The target was a (2Fe-2S) ferredoxin domain-containing protein from Bradymonadales, possibly a single domain of it: MKPVDTSFCLAHLLVCVNERHGSSLPSCANKDAEAIYQRLRDWIEAHGMLSRIWLTRTGCLGWCHVQGTTVAIYPQNIWYRALTLEDCDRLIAEHLEPLLR

The starting binder was an antibody Fv, numbered here sequentially along each chain: VH: EVQLQESGPSLVKPSQTLSLTCSVTGDSITSDYWSWIRKFPGNKLEYMGYIGVYGFTYYHPSLKSRISITRDTSKNQYYLQLNSVTTEDTATYYCASYDGEVWGAGTTVTVSS VL: DIVLTQSPATLSVTPGDSVSLSCRASQSVYSALHWYQQKSHESPRLLIKYASKLVSGIPSRFSGSGSGTDFTLSINSVETEDFGMYFCQQTLKYPYTFGGGTKLEIK

In silico complex, binder last:
Amino acid sequence: MKPVDTSFCLAHLLVCVNERHGSSLPSCANKDAEAIYQRLRDWIEAHGMLSRIWLTRTGCLGWCHVQGTTVAIYPQNIWYRALTLEDCDRLIAEHLEPLLR
Amino acid sequence: EVQLQESGPSLVKPSQTLSLTCSVTGDSITSDYWSWIRKFPGNKLEYMGYIGVYGFTYYHPSLKSRISITRDTSKNQYYLQLNSVTTEDTATYYCASYDGEVWGAGTTVTVSS
Amino acid sequence: DIVLTQSPATLSVTPGDSVSLSCRASQSVYSALHWYQQKSHESPRLLIKYASKLVSGIPSRFSGSGSGTDFTLSINSVETEDFGMYFCQQTLKYPYTFGGGTKLEIK
Repeated sequence: MKPVDTSFCLAHLLVCVNERHGSSLPSCANKDAEAIYQRLRDWIEAHGMLSRIWLTRTGCLGWCHVQGTTVAIYPQNIWYRALTLEDCDRLIAEHLEPLLR
Repeated sequence: EVQLQESGPSLVKPSQTLSLTCSVTGDSITSDYWSWIRKFPGNKLEYMGYIGVYGFTYYHPSLKSRISITRDTSKNQYYLQLNSVTTEDTATYYCASYDGEVWGAGTTVTVSS
Repeated sequence: DIVLTQSPATLSVTPGDSVSLSCRASQSVYSALHWYQQKSHESPRLLIKYASKLVSGIPSRFSGSGSGTDFTLSINSVETEDFGMYFCQQTLKYPYTFGGGTKLEIK
């Protein structure tokens, strides 16, 4: 196996799009999960940060919620559950914009 | 209570630079994102761009070669500069909070010889 | 660019009528669709954010519905102060865009 140098990655955003069928357990695959991914990608691209801020759709991250999706940010180790599309602007302002300086 | 007020010339000649100021009271301009929007004759609205918390900007692609949005944190003001104007830049210009909940009164700028 | 098409262009009503204004997006904007009112000689006023969330201080006679490409602003029992222009805006993708507007006027 070969290690990967991640020193040029400022942040890696993991967006849960996991879906559960036939269960009362919450899942992250609500109608806004893909919108959240698309909004984050559009912001990253518009600011020229596609090589420095990585964005990945994931399966279950262990914190599914009926009101929104789970997003994790590494290496900062910052986690949100129940993140809505409106919350994306707050996440961007608090965690992504500082990386532009 | 947050308030915004635009100021600047009402008449600009073609090929000149349009410069507008937005004065913000009731909040620090470093605590939010701030936008410029314009409304053309005929009720067409255009989102021109914004300046973010750390001073980074977004510009509408059609304007990116001639627009600049800047700020002066000591005056709690942010600015629009639009270079090489034509009569097609005649519009009412608004400053607004990024979320659209607070707007200035607007200032009408006519570009004419 | 995402084009927002508003219909009808003009809607003539009597105070007390209930009305619906349409906004259609050229591609899905999910719930990233907002509604503004602009009366003559005033700045735009945000009414509804994220398709259906009523902004604080906006009368409850205003409501929004829809997702994806088809959105509706509803006014239950129009009041005289409601006459003016209504615009939708999308903020899913840059550049952010506005619809062409619907004029609500007295019949």

The site was mostly helical. One stretch of the target presented A35, R39, D42, W43 and H47, and another ran from acidic E86 and D89 past I92 and A93 to E97 and P98. All structures and binding effects described here were computed, not measured in a laboratory. Each variant was built on the reference, the best design so far, and replaced it only by outperforming it.

## Variant 1

Heavy-chain G52R put arginine in CDR-H2, where glycine had grazed target E97. It was predicted to hurt binding, and no reliable complex emerged. Despite the acid nearby, there may have been no room for a long side chain.

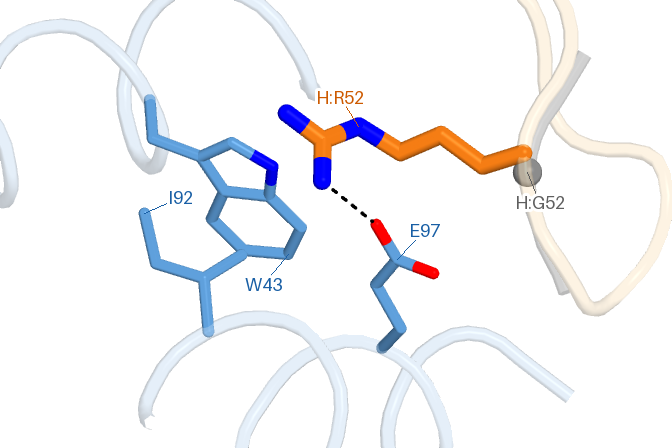
Heavy-chain G52R beside target W43, I92 and E97, with the old residue gray, the new orange and the target's blue. Dashes in these pictures mark polar contacts in a single prediction; some don't hold up in repeat predictions, and the text doesn't count them.

## Variant 2

Three mutations came together: heavy-chain Y54I + light-chain T91I + Y96F. Y54 had lain against target E97 and P98, T91 had brushed target R39, and Y96 had hydrogen-bonded to that arginine. Introduced into the reference, they produced a predicted loss in binding. The binder's placement became uncertain, and no single mutation could be blamed.

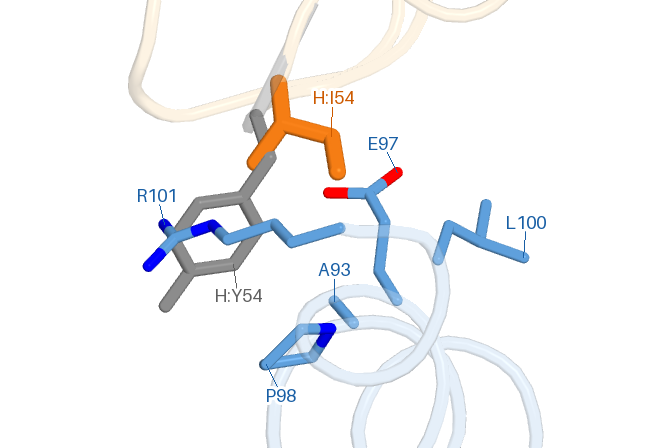
Heavy-chain Y54I near target A93, E97 and P98.

## Variant 3

Heavy-chain Y54L replaced the CDR-H2 tyrosine that rested on target E97 and P98 and made a backbone hydrogen bond to E97. Predicted binding improved, and this became the reference. Leucine kept the same contacts, so they did not explain the gain. Perhaps a smaller nonpolar group fitted the proline better.

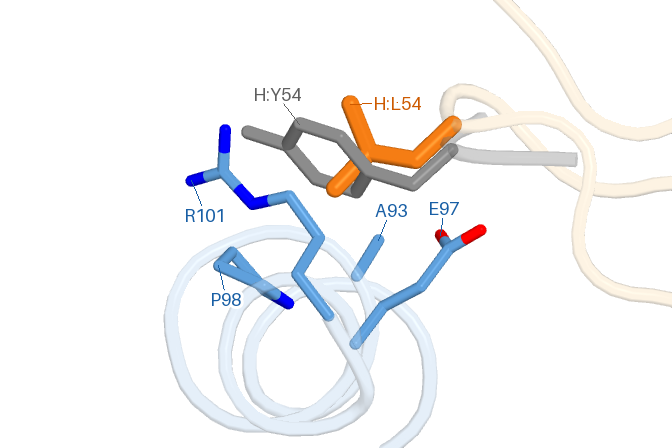
Heavy-chain Y54L near target E97 and P98.

## Variant 4

Light-chain Y94L altered a CDR-L3 tyrosine that hydrogen-bonded to target R39, made a backbone hydrogen bond to D42, and touched W43 and A46. With leucine, modelled binding weakened. Only the backbone bond survived there. New hydrogen bonds, from heavy-chain Y50 to target H47 and heavy-chain V53 to target E97, apparently did not compensate in this setting.

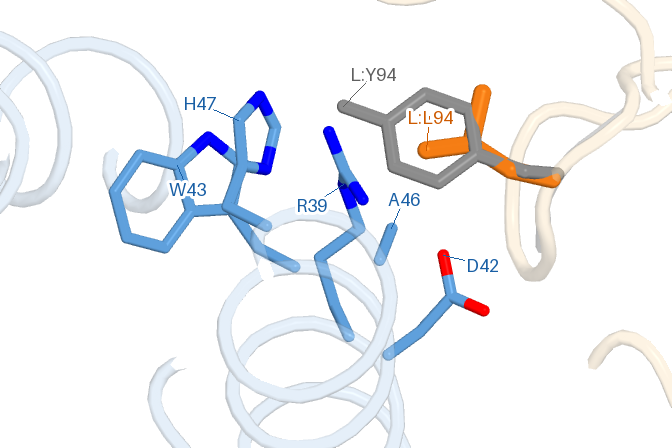
Light-chain Y94L among target R39, D42, W43 and A46.

## Variant 5

Heavy-chain Y98I + light-chain Y30V + Y94A removed three tyrosines. Y98 and Y94 had both hydrogen-bonded to target R39, while Y30 had covered target E34 and A35. The complex was predicted to form far less readily, with no dependable arrangement. Losing so much aromatic surface and two partners of R39 was probably too costly.

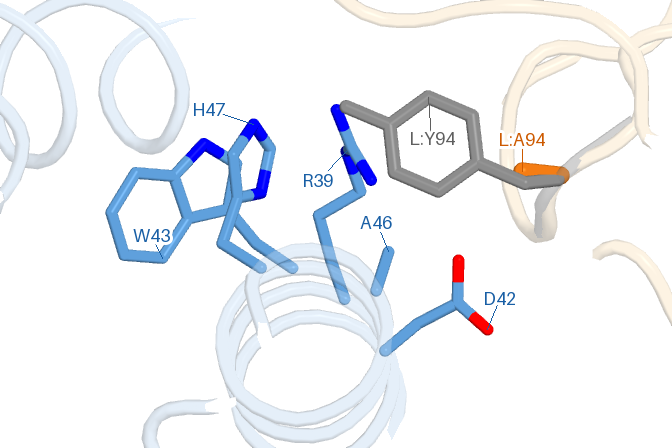
Light-chain Y94A, overlaid on the earlier pose, near target R39, D42 and A46.

## Variant 6

This variant combined heavy-chain Y33W + D99I + light-chain K93R. Y33 had contacted target A93 and hydrogen-bonded to E97, D99 had no lasting contact, and K93 had leaned on target D42. In this binder, the trio boosted predicted binding, and all three were carried forward.

W33 kept the E97 bond and reached target I92, plausibly burying more nonpolar surface. R93 added a hydrogen bond to target Q38, and heavy-chain T57 gained a backbone bond to target H47. I99 made no steady contact. The credit could not be divided.

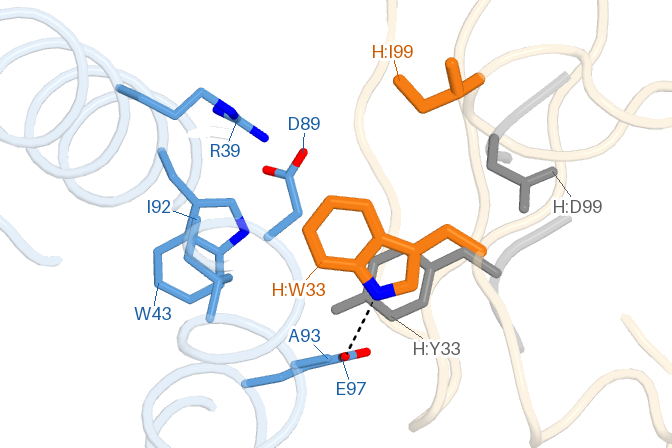
Heavy-chain Y33W + D99I with target R39, I92, A93 and E97.

## Variant 7

Heavy-chain L54K placed a positive charge where leucine met target E97 and P98. It hurt predicted binding. Lysine retained those contacts but formed no salt bridge, while heavy-chain F56 lost target E97 and T57 lost target H47. The position seemed to value nonpolar fit over complementary charge.

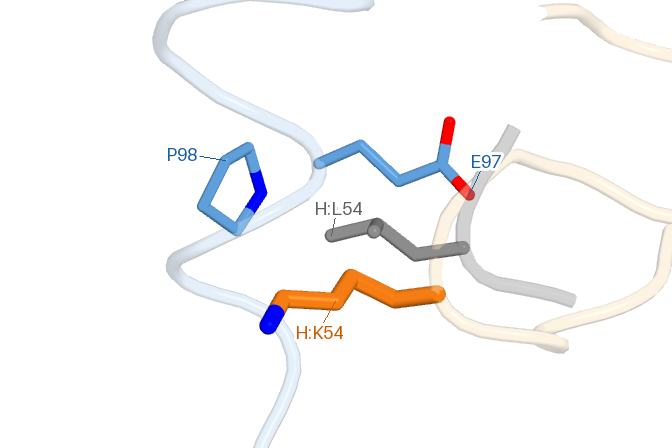
Heavy-chain L54K beside target E97 and P98.

## Variant 8

Heavy-chain Y50F removed the hydroxyl from a CDR-H2 tyrosine that only skimmed target R39, W43 and H47. It produced a large computed loss in binding, leaving no credible complex. Such light contacts did not account for this, although the hydroxyl may have satisfied polar groups enclosed by the interface.

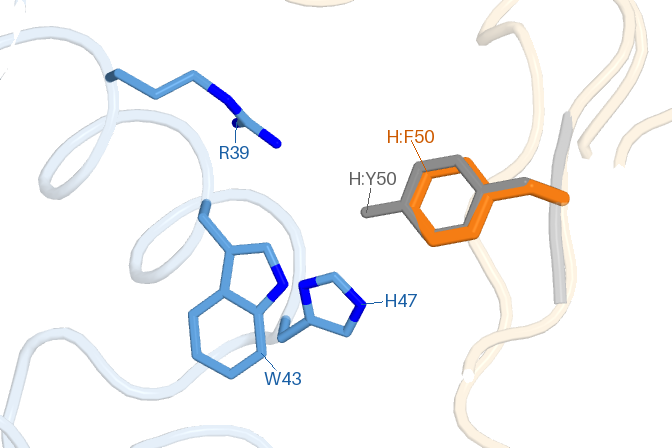
Heavy-chain Y50F, overlaid on the earlier pose, near target R39, W43 and H47.

## Variant 9

Next came heavy-chain G55T + light-chain Y94F. The glycine had lightly touched target E97, and the tyrosine had hydrogen-bonded to target R39 and D42. Predicted binding worsened sharply, and the docking became unreliable. Threonine may have strained a turn suited to glycine, or the missing hydroxyl may have mattered.

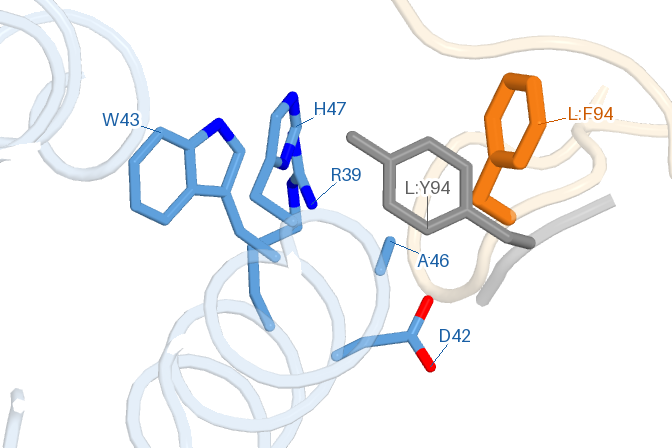
Light-chain Y94F, overlaid on the earlier pose, near target R39, D42 and A46.

## Variant 10

Heavy-chain V53F enlarged a CDR-H2 residue that held target E97 through a backbone hydrogen bond. With phenylalanine, expected binding weakened. The ring reached target A93 and the bond persisted, but heavy-chain T57 lost its bond to target H47. The added bulk may have displaced the loop.

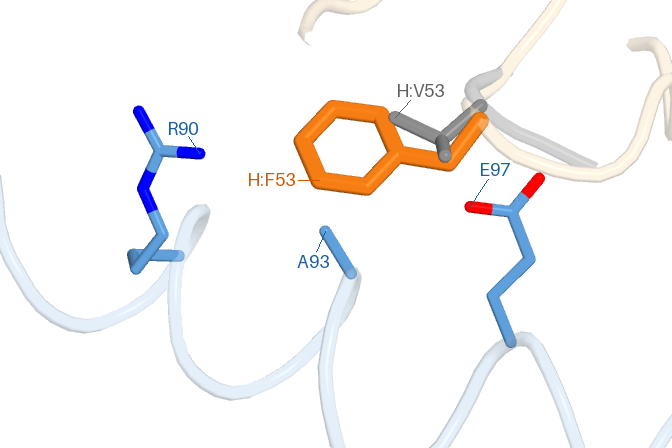
Heavy-chain V53F near target R90, A93 and E97.

## Variant 11

Light-chain Y94L + Y96F replaced both CDR-L3 tyrosines that hydrogen-bonded to target R39. The complex was predicted to form more readily, and the pair entered the reference.

L94 kept the backbone bond to target D42, and F96 lay against R39, as aromatic rings often do with arginine. Heavy-chain Y50 gained hydrogen bonds to target W43 and H47, and heavy-chain Y58 reached target A46, though heavy-chain T57 released H47. Since Y94L alone had been unfavorable, its effect apparently depended on Y96F or on the mutations from variant 6.

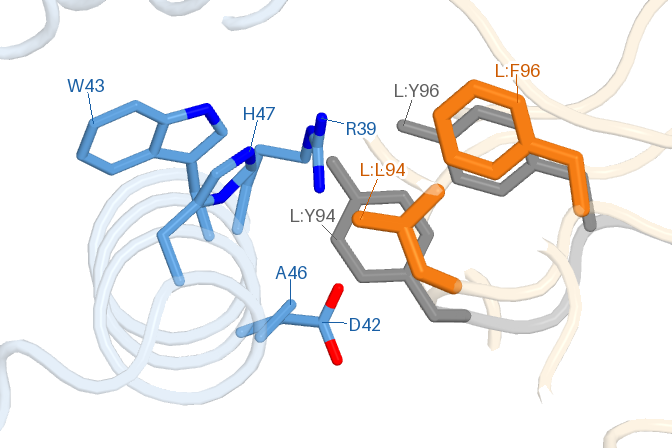
Light-chain Y94L + Y96F among target R39, D42, W43 and H47.

## Variant 12

Light-chain S31G + L92T changed a serine that hydrogen-bonded to target D32 and a leucine that brushed target A35, Q38, R39 and D42. The pair greatly reduced predicted binding, and the model found no trustworthy placement. The lost hydroxyl, a looser CDR-L1 or a less nonpolar CDR-L3 could each have contributed.

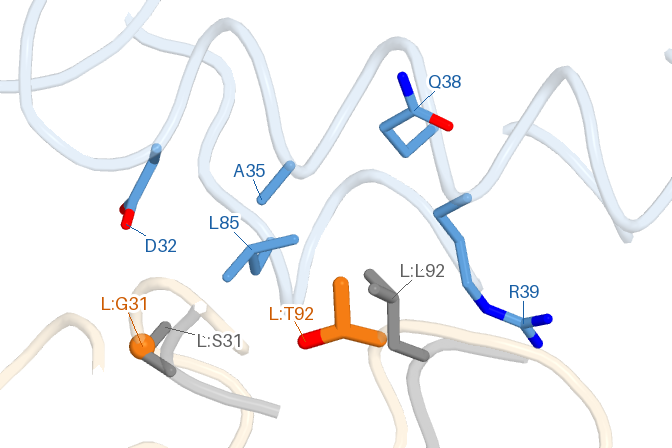
Light-chain S31G + L92T near target D32, A35, Q38 and R39.

## Variant 13

In light-chain Y30W + R93G, the tyrosine had covered target E34, A35 and Q38, and the arginine had rested against target D42. The combination was predicted to hurt binding badly. Tryptophan missed Q38, and glycine hardly reached D42. Both changes presumably loosened the hold on this helix.

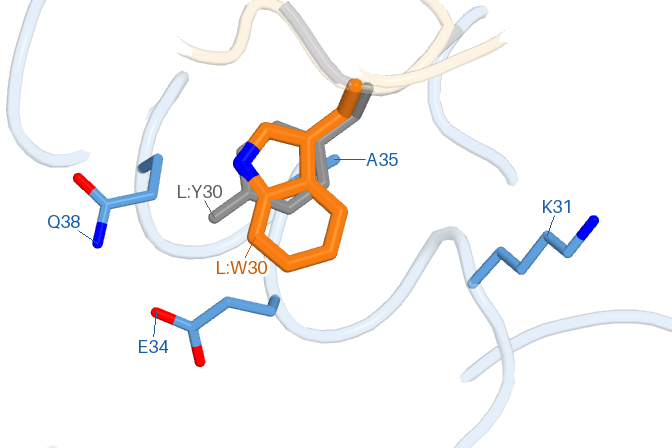
Light-chain Y30W near target E34, A35 and Q38.

## Variant 14

Heavy-chain Y98R + light-chain Y30T + Y50R replaced tyrosines that met, respectively, target R39 and D89, E34 through Q38, and L85 and E86. Together they produced a large loss in modelled binding, with no well-defined complex. Nearby acids evidently could not make up for the lost rings, and R98 may have repelled target R39.

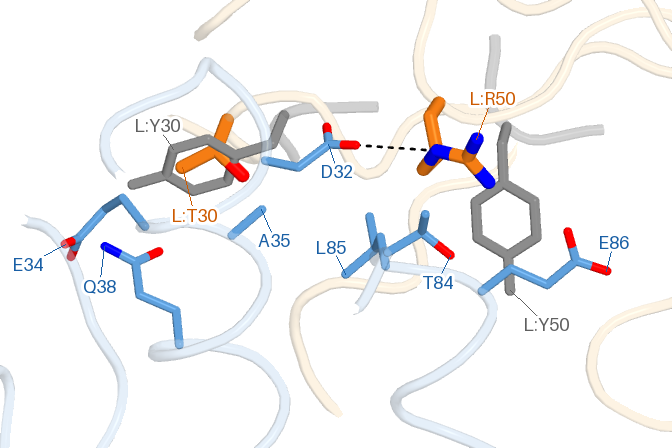
Light-chain Y30T + Y50R near target E34, A35, L85 and E86.

## Variant 15

Heavy-chain L54I + G55N changed adjacent residues, the first lying against target E97 and P98 and the second grazing E97. Predicted binding worsened. Both new residues kept those contacts, but heavy-chain F56 lost E97. Either isoleucine's branching or the loss of glycine may have reshaped the loop.

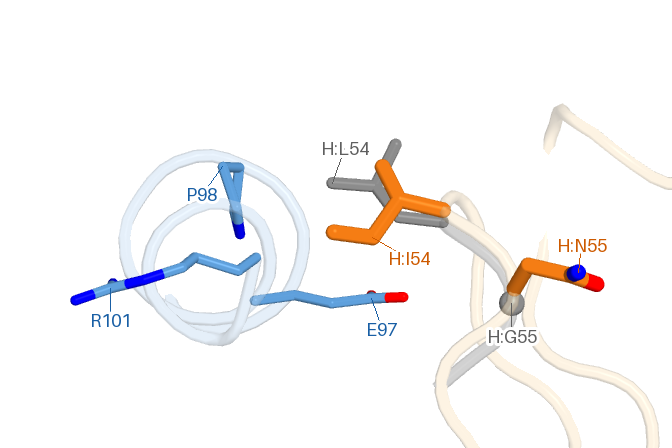
Heavy-chain L54I + G55N near target E97, P98 and R101.

## Variant 16

This variant carried heavy-chain L54Y + Y98D + light-chain Y30F. L54 had touched target E97 and P98, Y98 had engaged target R39 and D89, and Y30 had covered target E34, A35 and Q38. With all three, computed binding weakened. Y54 and F30 preserved their contacts, but D98 made none that lasted, and heavy-chain W33 lost target I92, A93 and E97. Aspartate may have been too short, or repelled by D89.

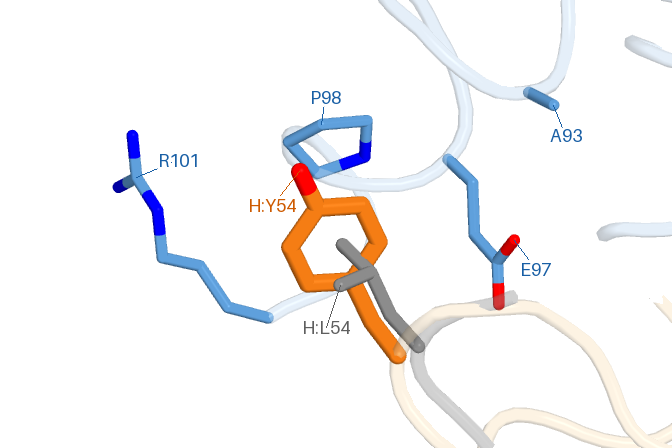
Heavy-chain L54Y near target A93, E97 and P98.

## Variant 17

Heavy-chain W33Y + V53Y + L54R altered three residues hydrogen-bonded to target E97, of which W33 also touched target W43, I92 and A93. The complex was predicted to form much less readily. Y33 retained only A93, which Y53 also reached, while R54 kept leucine's contacts. Heavy-chain Y50 lost its bond to target W43, suggesting a wider disturbance.

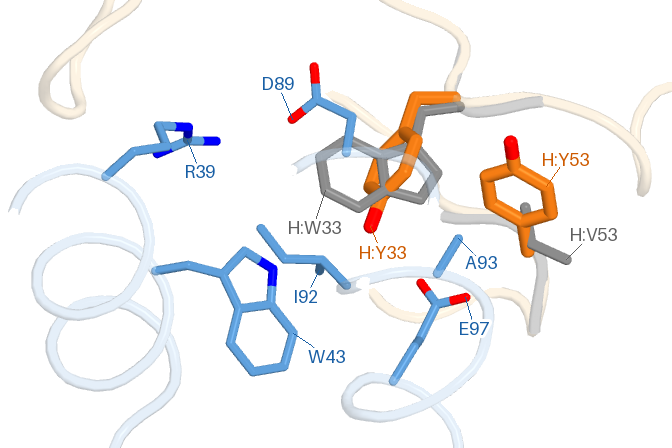
Heavy-chain W33Y + V53Y near target W43, I92, A93 and E97.

## Variant 18

Heavy-chain W33R replaced only the CDR-H1 tryptophan spanning target W43, I92, A93 and E97. It reduced predicted binding. Arginine kept A93 but turned to the backbone of target D89, and heavy-chain L54 and F56 lost E97. The indole probably both filled a nonpolar patch and steadied CDR-H2.

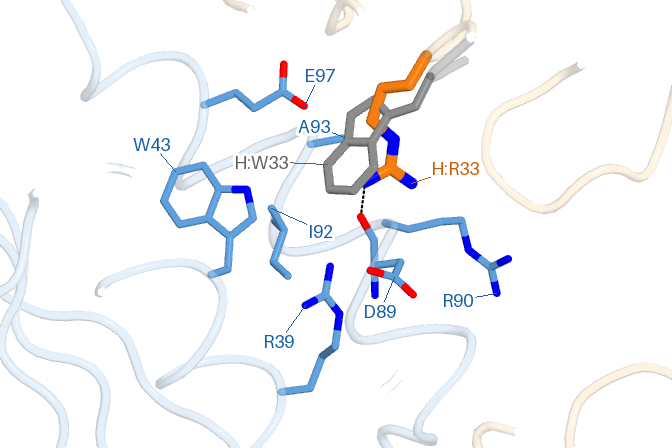
Heavy-chain W33R near target D89, I92, A93 and E97.

## The resulting design

Variant 11 was the best overall, carrying heavy-chain Y33W + Y54L + D99I and light-chain K93R + Y94L + Y96F. It was predicted to bind far better than the starting antibody, with a confidently modelled interface.

Its sequence was: VH: EVQLQESGPSLVKPSQTLSLTCSVTGDSITSDWWSWIRKFPGNKLEYMGYIGVLGFTYYHPSLKSRISITRDTSKNQYYLQLNSVTTEDTATYYCASYIGEVWGAGTTVTVSS VL: DIVLTQSPATLSVTPGDSVSLSCRASQSVYSALHWYQQKSHESPRLLIKYASKLVSGIPSRFSGSGSGTDFTLSINSVETEDFGMYFCQQTLRLPFTFGGGTKLEIK

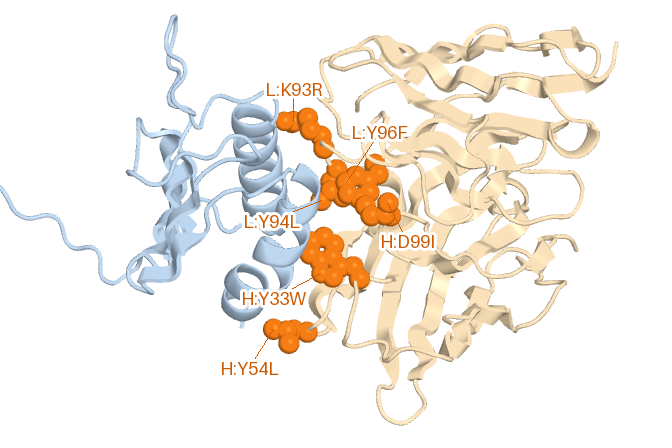
The final complex, with the target pale blue, the binder pale orange and the changed side chains as orange spheres.

## What the target wanted

On the heavy chain, the predictions favored tryptophan at 33 against target W43, I92 and A93, and leucine at 54 against P98, with the CDR-H2 backbone holding E97. They favored tyrosine at 50, its hydroxyl meeting target W43 and H47, and tyrosine at 98 between R39 and D89.

On the light chain, they favored L94 together with F96 around target D42 and R39. The best design also used Y30 and Y50 as aromatic surfaces, S31 as a partner for target D32, R93 against D42, and K49 and K53 in salt bridges with E86. These were tested only in combinations or not at all.

The predictions argued against bulk at heavy-chain 52 and 53, positive charge at heavy-chain 33 and 54, and stripping several interface rings at once. Although the site was rich in acids, it appeared to reward close aromatic and nonpolar fit, with well-placed hydrogen bonds, more than added charge.